A nanobody against a bacterial mRNA interferase

The surface we are looking at belongs to a bacterial mRNA interferase, and it is built from several strands and their neighbouring loops. It offers a binder a patch of hydrophobic side chains, some exposed backbone, and a scattering of charges. The effects we will discuss are computed, by assessing the interface in predicted structures, and none has been measured.

Here is the target: MNIKRGDIYYADLSPVVGSEQGGVRPVLIIQNDIGNRYSPTVIAAAITSRSTKANLPTHIRLMANESGLAKDSVVLLEQIRTIDKRRLKERMGSLDLGEMGKVDEALSISFGLGVEHNSIT

And here is the starting nanobody: QVQLVESGGGLAQAGGSLRLSCAASGRINDRYIVAWFRQPPGKEREFVAAGPWSFGSTYYADSVKGRFTISRDNAKNTVYLQMNSLKPEDTAVYYCAAVEWGAITDSDDYDYWGQGTQVTVSS

Predicted structure:
């Protein structure tokens, strides 16, 4: 399995507790490629095709006509998990560099990174 | 568009077998995930099994693992659910559903639904 950052896989996220995103669903690989090559685990963010009622700055929209996905989707950068590679199923595609740039910004927000940069505006 | 028609339901004895079919009108390509859901009497619809999709992937609810097998015949545009070792608690209306993209086990993500076929398992 040649897993790369920006890849989209189906993954089994069960079991879960409470508000965690569960079940077999698409996930975005956000771990760096050194980790992707050498670790038994990856870091992934859940993807949903349902409309979200919350409009969080950590939600990245993927438009079907731009991303190659069958439906408009949202990457939930607040729903991040370390998962064993054995939870991954099929690779369904990948995001391009522009899309990953938006993901990187949302990850910084989710983790509170670059706070001094964000506060200058 | 995809239209789905289930068949093969009926009455079975505990320990018996049934095979459900889900025939699709229109082409189900490799991107479609086909799943079976069931609604037991007085209960909410629940996931049963999904697949096979890309490279033969399948997924089963814990309650049916080892007893039910999902398969696809692309030449006939049909997905099957072989149900063995049936139990009275398998009694439900069984629905076939299809989606190109989404959470496999979440009925709300599925775009196309059949009308359902009744399965009744007597003790």
């Amino acid at each position: 399995m040649n897993i790369k950052r920006g890849d989209i896989y189906y993954a089994d996220l069960s079991p879960v507790v409470g508000s965690e995103q569960g079940g077999v669903r698409p996930v975005l690989i956000i771990q760096n490629d050194i980790g992707n090559r050498y670790s038994p685990t990856v870091i992934a963010a859940a993807i949903t095709s349902r409309s979200t009622k919350a409009n969080l700055p950590t939600h990245i929209r993927l438009m079907a006509n731009e991303s190659g996905l069958a439906k408009d989707s949202v990457v939930l950068l607040e729903q991040i998990r370390t998962i064993d590679k054995r939870r991954l199923k099929e690779r369904m595609g990948s995001l391009d560099l522009g899309e990953m740039g938006k993901v990187d910004e949302a990850l910084s927000i989710s983790f509170g990174l670059g706070v001094e940069h964000n506060s200058i505006t | 568009q995809v239209q789905l028609v289930e068949s093969g339901g009926g009455l079975a004895q505990a320990g018996g077998s049934l095979r459900l079919s889900c025939a699709a009108s229109g082409r189900i390509n490799d991107r479609y995930i086909v799943a079976w859901f069931r609604q037991p009497p007085g209960k909410e619809r629940e996931f049963v099994a999904a697949g096979p999709w890309s490279f033969g992937s399948t997924y089963y609810a814990d309650s049916v693992k080892g007893r039910f097998t999902i398969s696809r015949d692309n030449a006939k545009n049909t997905v099957y659910l072989q149900m063995n070792s049936l139990k009275p608690e398998d009694t439900a209306v069984y629905y076939c559903a299809a989606v190109e993209w989404g959470a496999i086990t979440d009925s709300d993500d599925y775009d196309y639904w059949g009308q359902g076929t009744q399965v009744t398992v007597s003790s």

We number each chain sequentially, with no antibody scheme. In the nanobody's CDR3, W101 lies among target I8, Y10, P26, L69, K71 and M92, while I104 pairs its backbone with target V24. Further along, aspartates meet target R50 and K71. CDR2 sits by target K89 and E90. We compare each mutant with the best nanobody so far, which we call the incumbent.

We begin with V99F and G102M, a pair predicted to be severely damaging. In CDR3, V99 only grazes target K71, and the backbone of G102 hydrogen-bonds to target Y10. Glycine fits spaces and backbone shapes that other residues cannot, so its loss may matter, but the mutant has no reliable placement for us to inspect. We keep the starting design.

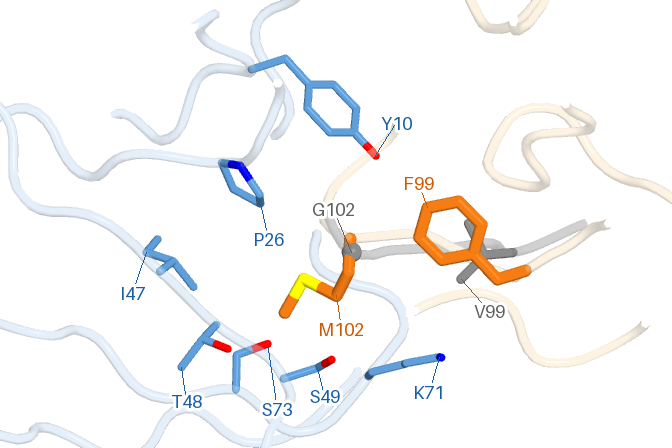
G102M and V99F near target Y10, P26 and K71, with old side chains in gray, new ones in orange and target residues in blue. Throughout, dashed lines are the polar contacts of just the one model drawn; the description keeps to bonds found in a majority of the models.

Next comes Y59Q with A103L, and the prediction is again strongly damaging. Y59 in CDR2 rests on target D12 and V24, and A103 in CDR3 on target R25. Glutamine gives up an aromatic face and leucine needs more room. Either could explain why the mutant finds no convincing position.

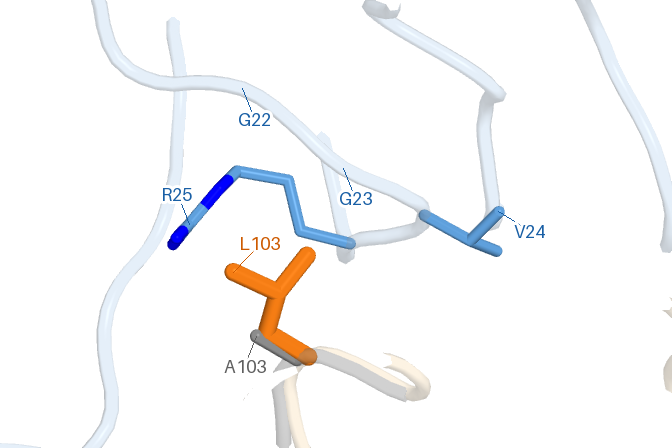
A103L laid onto the earlier design's pose, beside target G22, G23, V24 and R25.

At the same positions, Y59W with A103V is predicted to be advantageous. The larger ring of W59 keeps target V24 and trades D12 for K89, while V103 stays on target R25. Elsewhere, W101 gains a backbone hydrogen bond to target K71, and D106 gains a salt bridge to target R50 as D108 loses its backbone bond there. The added hydrophobic bulk may seat the loops better, though we cannot divide the credit. This becomes the incumbent.

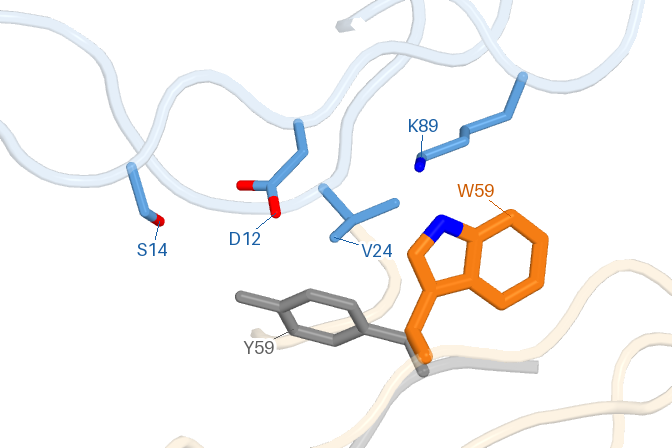
Y59W with target D12, S14, V24 and K89.

Combining Y32W and D108W is predicted to be highly damaging. Y32 in CDR1 has no lasting contact with the target, whereas D108 in this incumbent forms a salt bridge with target R50. Replacing that charge with a bulky ring is the likelier culprit, but the modelled complex is too uncertain to tell us.

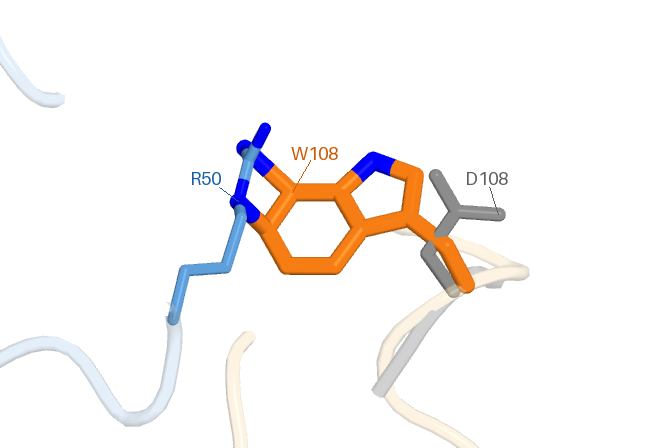
D108W beside target R50.

What about V103W with D108Q? It is predicted to be very damaging, and no trustworthy arrangement emerges. Tryptophan may be too large for the place valine occupies against target R25, and neutral glutamine cannot keep the salt bridge to target R50.

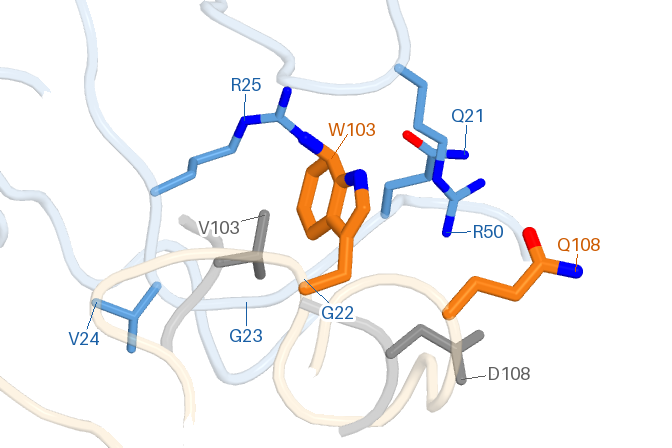
V103W and D108Q with target Q21 through R25, and R50.

Now take W59Y with W101R, which is predicted to be severely damaging. Y59 simply returns to its original contacts, target D12 and V24. R101, however, loses all of the tryptophan's packing, along with its hydrogen bonds to target K71 and S73, and instead bonds to the backbone of target G68 and M92. I read this as a flexible, charged side chain failing to replace a broad ring on a hydrophobic patch, although the reversion may contribute.

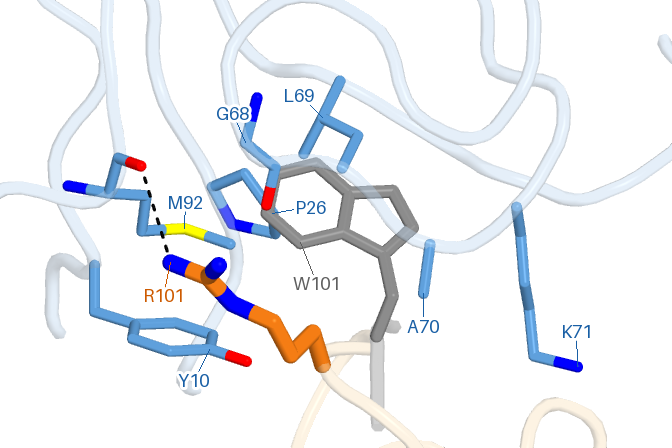
W101R among target Y10, P26, G68, L69 and M92.

For G102R with D111P, the predicted effect is heavily damaging, and the nanobody cannot be placed with confidence. Arginine adds a long side chain where the glycine backbone meets target Y10. Proline removes the charge that D111 pairs with target K71, and it may also distort CDR3.

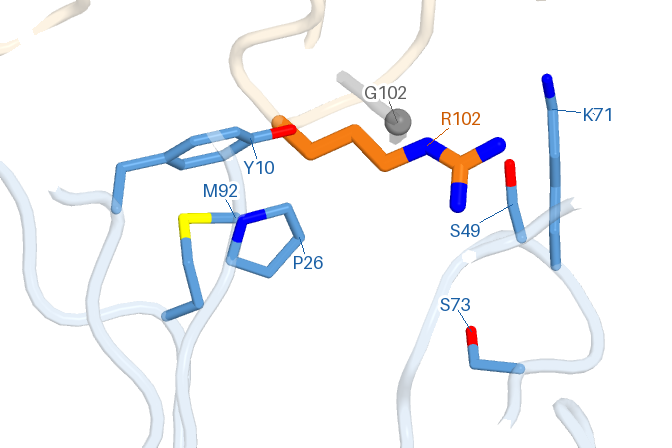
G102R laid onto the earlier design's pose, near target Y10, P26 and S73.

W53R together with V103W is also predicted to be strongly damaging. In the incumbent, W53 of CDR2 lies against target Y10, E90 and M92. Arginine could in principle pair with that glutamate, but we get no dependable structure to check. Crowding by W103 near target R25 is again a possible cause.

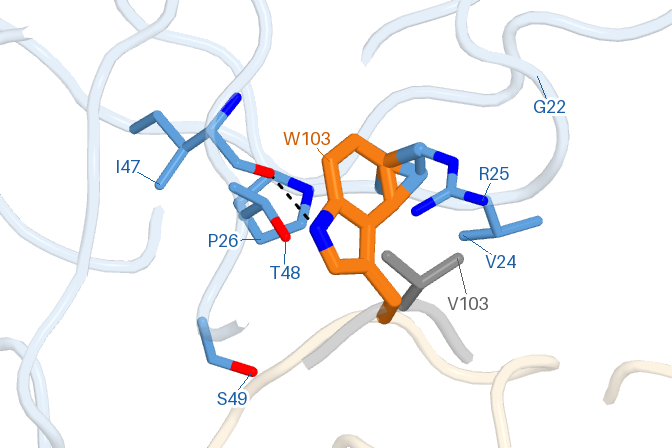
V103W near target V24, R25, P26 and I47.

The mutant carrying G102E and D108N is predicted to be very damaging to the interface, and its position is unresolved. Glutamate brings bulk and charge to the close backbone approach at target Y10. Asparagine keeps roughly the shape of aspartate but lacks the charge that complements target R50.

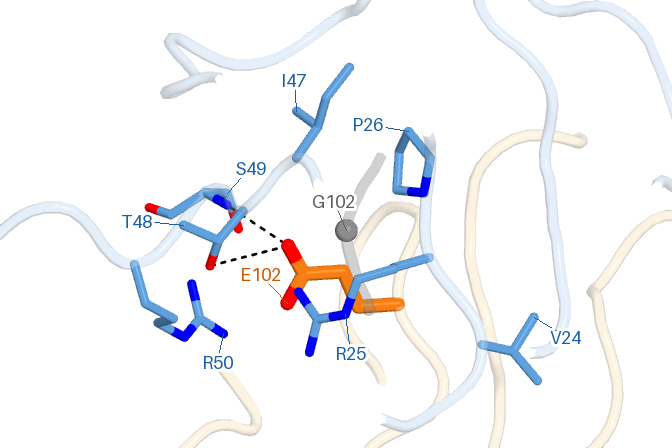
G102E near target R25, P26, I47 and S49.

With W53K and V103Y, we get another severely damaging prediction. Lysine removes the ring lying on target Y10, E90 and M92, while tyrosine introduces a large one by target R25. Without a credible model of the complex, we cannot say which costs more.

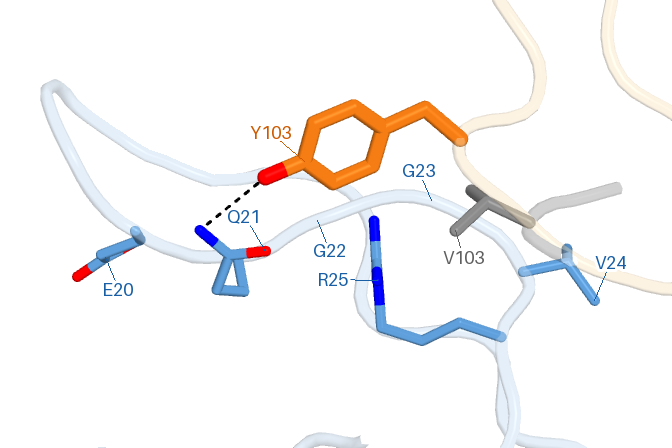
V103Y beside the target stretch from E20 to R25.

Pairing W101M with D111Y is predicted to be highly damaging, and it leaves no clear binding geometry. Methionine is hydrophobic, but it lacks the flat surface of tryptophan and the ring NH that can bond to target S73. Tyrosine, meanwhile, gives up the salt bridge to target K71.

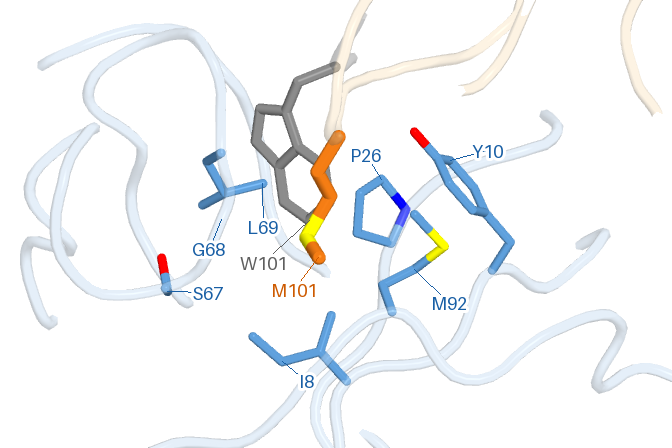
W101M among target I8, Y10, P26, L69 and M92.

Changing the neighbours together, as W101E and G102Y, is likewise predicted to be heavily damaging. We have no reliable structure, but a carboxylate is a poor chemical match for the patch around target P26 and L69. Tyrosine may also obstruct the backbone's approach to target Y10.

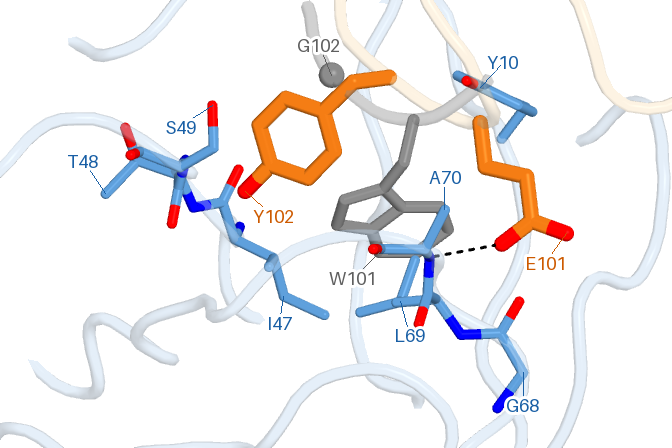
W101E and G102Y near target Y10, I47, L69 and A70.

Then we have S57R with D106W, predicted to be strongly damaging. S57 in CDR2 hydrogen-bonds to target E90, and D106 pairs with target R50. Arginine has a suitable charge for glutamate but may be too long from this position, and tryptophan cannot form a salt bridge. The mutant's placement is too doubtful to settle the matter.

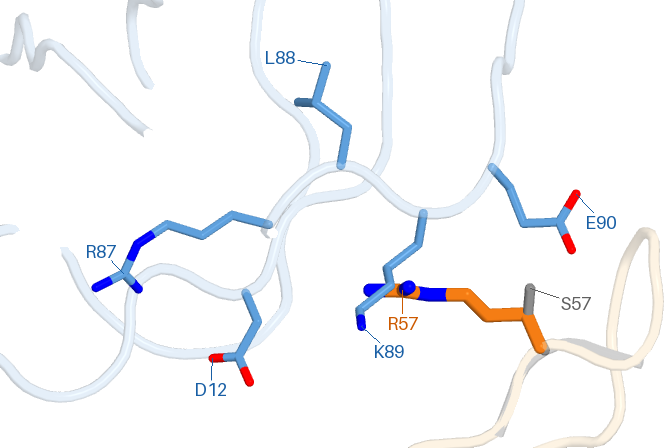
S57R laid onto the earlier design's pose, near target D12, K89 and E90.

Next is Y32W with P52R, predicted to be advantageous. P52 in CDR2 makes no consistent contact, but R52 reaches target E90 and M92, lying against both and forming a salt bridge with the glutamate. Position 32 has no stable contact before or after, so the arginine is the more plausible source of the gain. Seeing W32 accepted here also strengthens our earlier suspicion of D108W. Both mutations enter the incumbent.

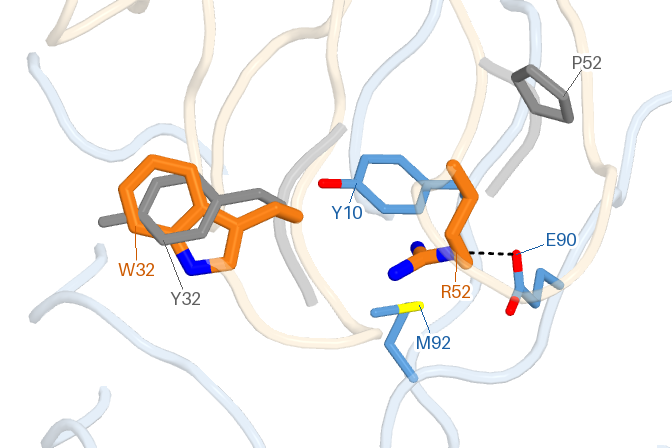
P52R and Y32W with target Y10, E90 and M92, the old binder laid onto the new pose.

On that background, V103M with D109Y is predicted to be very damaging. M103 keeps target R25 and also reaches T48. Y109 still lies against target R50, but a hydrogen bond replaces the aspartate's salt bridge. Notice that touching more of the target does not ensure a better design. The lost charge, or strain from the longer methionine, may outweigh the added contact.

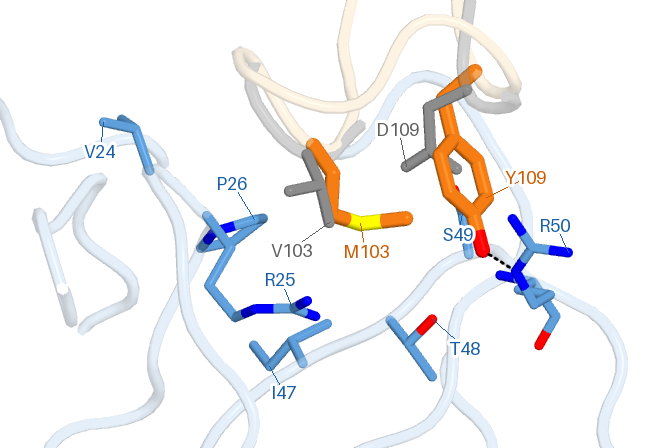
V103M and D109Y near target R25, T48, S49 and R50.

The prediction for I33A with D108S is advantageous. I33 in CDR1 originally touched target Y10, but it has no persistent contact in the incumbent, and neither does alanine. S108 hydrogen-bonds to target R50, where D108 was using its backbone, and W101 loses its packing on target Y10. A small polar side chain may suit position 108, but these contacts do not clearly explain the gain. We carry both mutations forward.

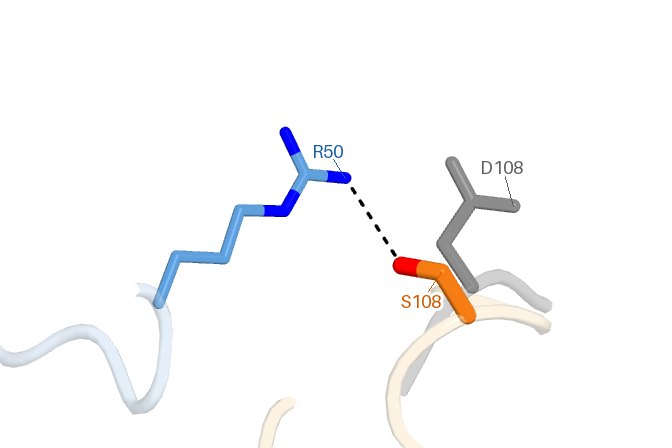
D108S beside target R50.

R52M with T105A is predicted to be severely damaging. M52 keeps target E90 and M92 and adds Y10, but the salt bridge is gone. In CDR3, A105 loses the threonine's packing on target V24 and its hydrogen bond to that residue's backbone. W101 also loses its bond to target S73. New contacts from R31 to target M92 and from the S57 backbone to target E90 do not compensate, which suggests that the lost polar interactions matter.

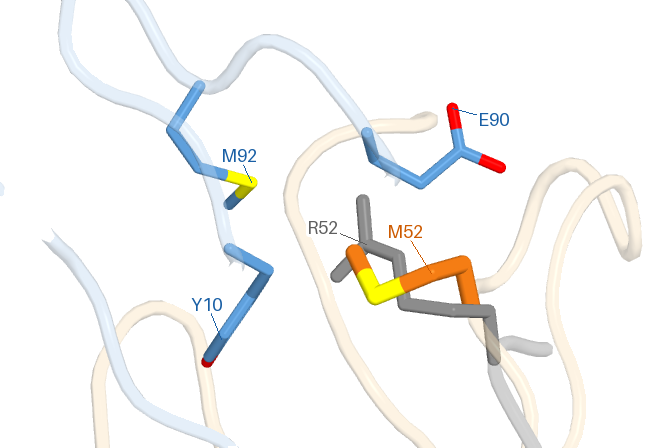
R52M with target Y10, E90 and M92.

The best design overall therefore carries Y32W, I33A, P52R, Y59W, A103V and D108S. Together these are predicted to be strongly advantageous over the start, and we can place moderate confidence in the modelled interface.

Here is its sequence: QVQLVESGGGLAQAGGSLRLSCAASGRINDRWAVAWFRQPPGKEREFVAAGRWSFGSTWYADSVKGRFTISRDNAKNTVYLQMNSLKPEDTAVYYCAAVEWGVITDSSDYDYWGQGTQVTVSS

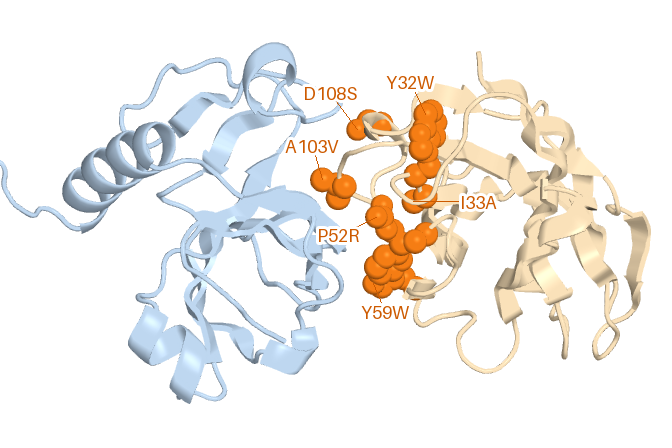
The final complex, with the target in pale blue, the binder in pale orange and side chains that differ from the start as orange spheres.

So what does this target want from a binder? The predictions favor a CDR3 with tryptophan at 101 on the hydrophobic patch, glycine at 102 by target Y10, and a compact residue such as valine at 103 against target R25. I104 and T105 then hold target V24 through packing and hydrogen bonds to its backbone. Beyond them, aspartates at 106, 109 and 111 and a serine at 108 complement target S49, R50 and K71. In CDR2, the predictions favor arginine at 52 and serine at 57 facing target E90, with a large aromatic at 59 across target V24 and K89.

Because the mutations come in pairs, each preference is an inference. With that caution, the predictions argue against replacing W101, putting a large side chain at 102, going beyond the size of valine at 103, trading the CDR3 aspartates for bulky rings, or stripping the polar groups from positions 52 and 105.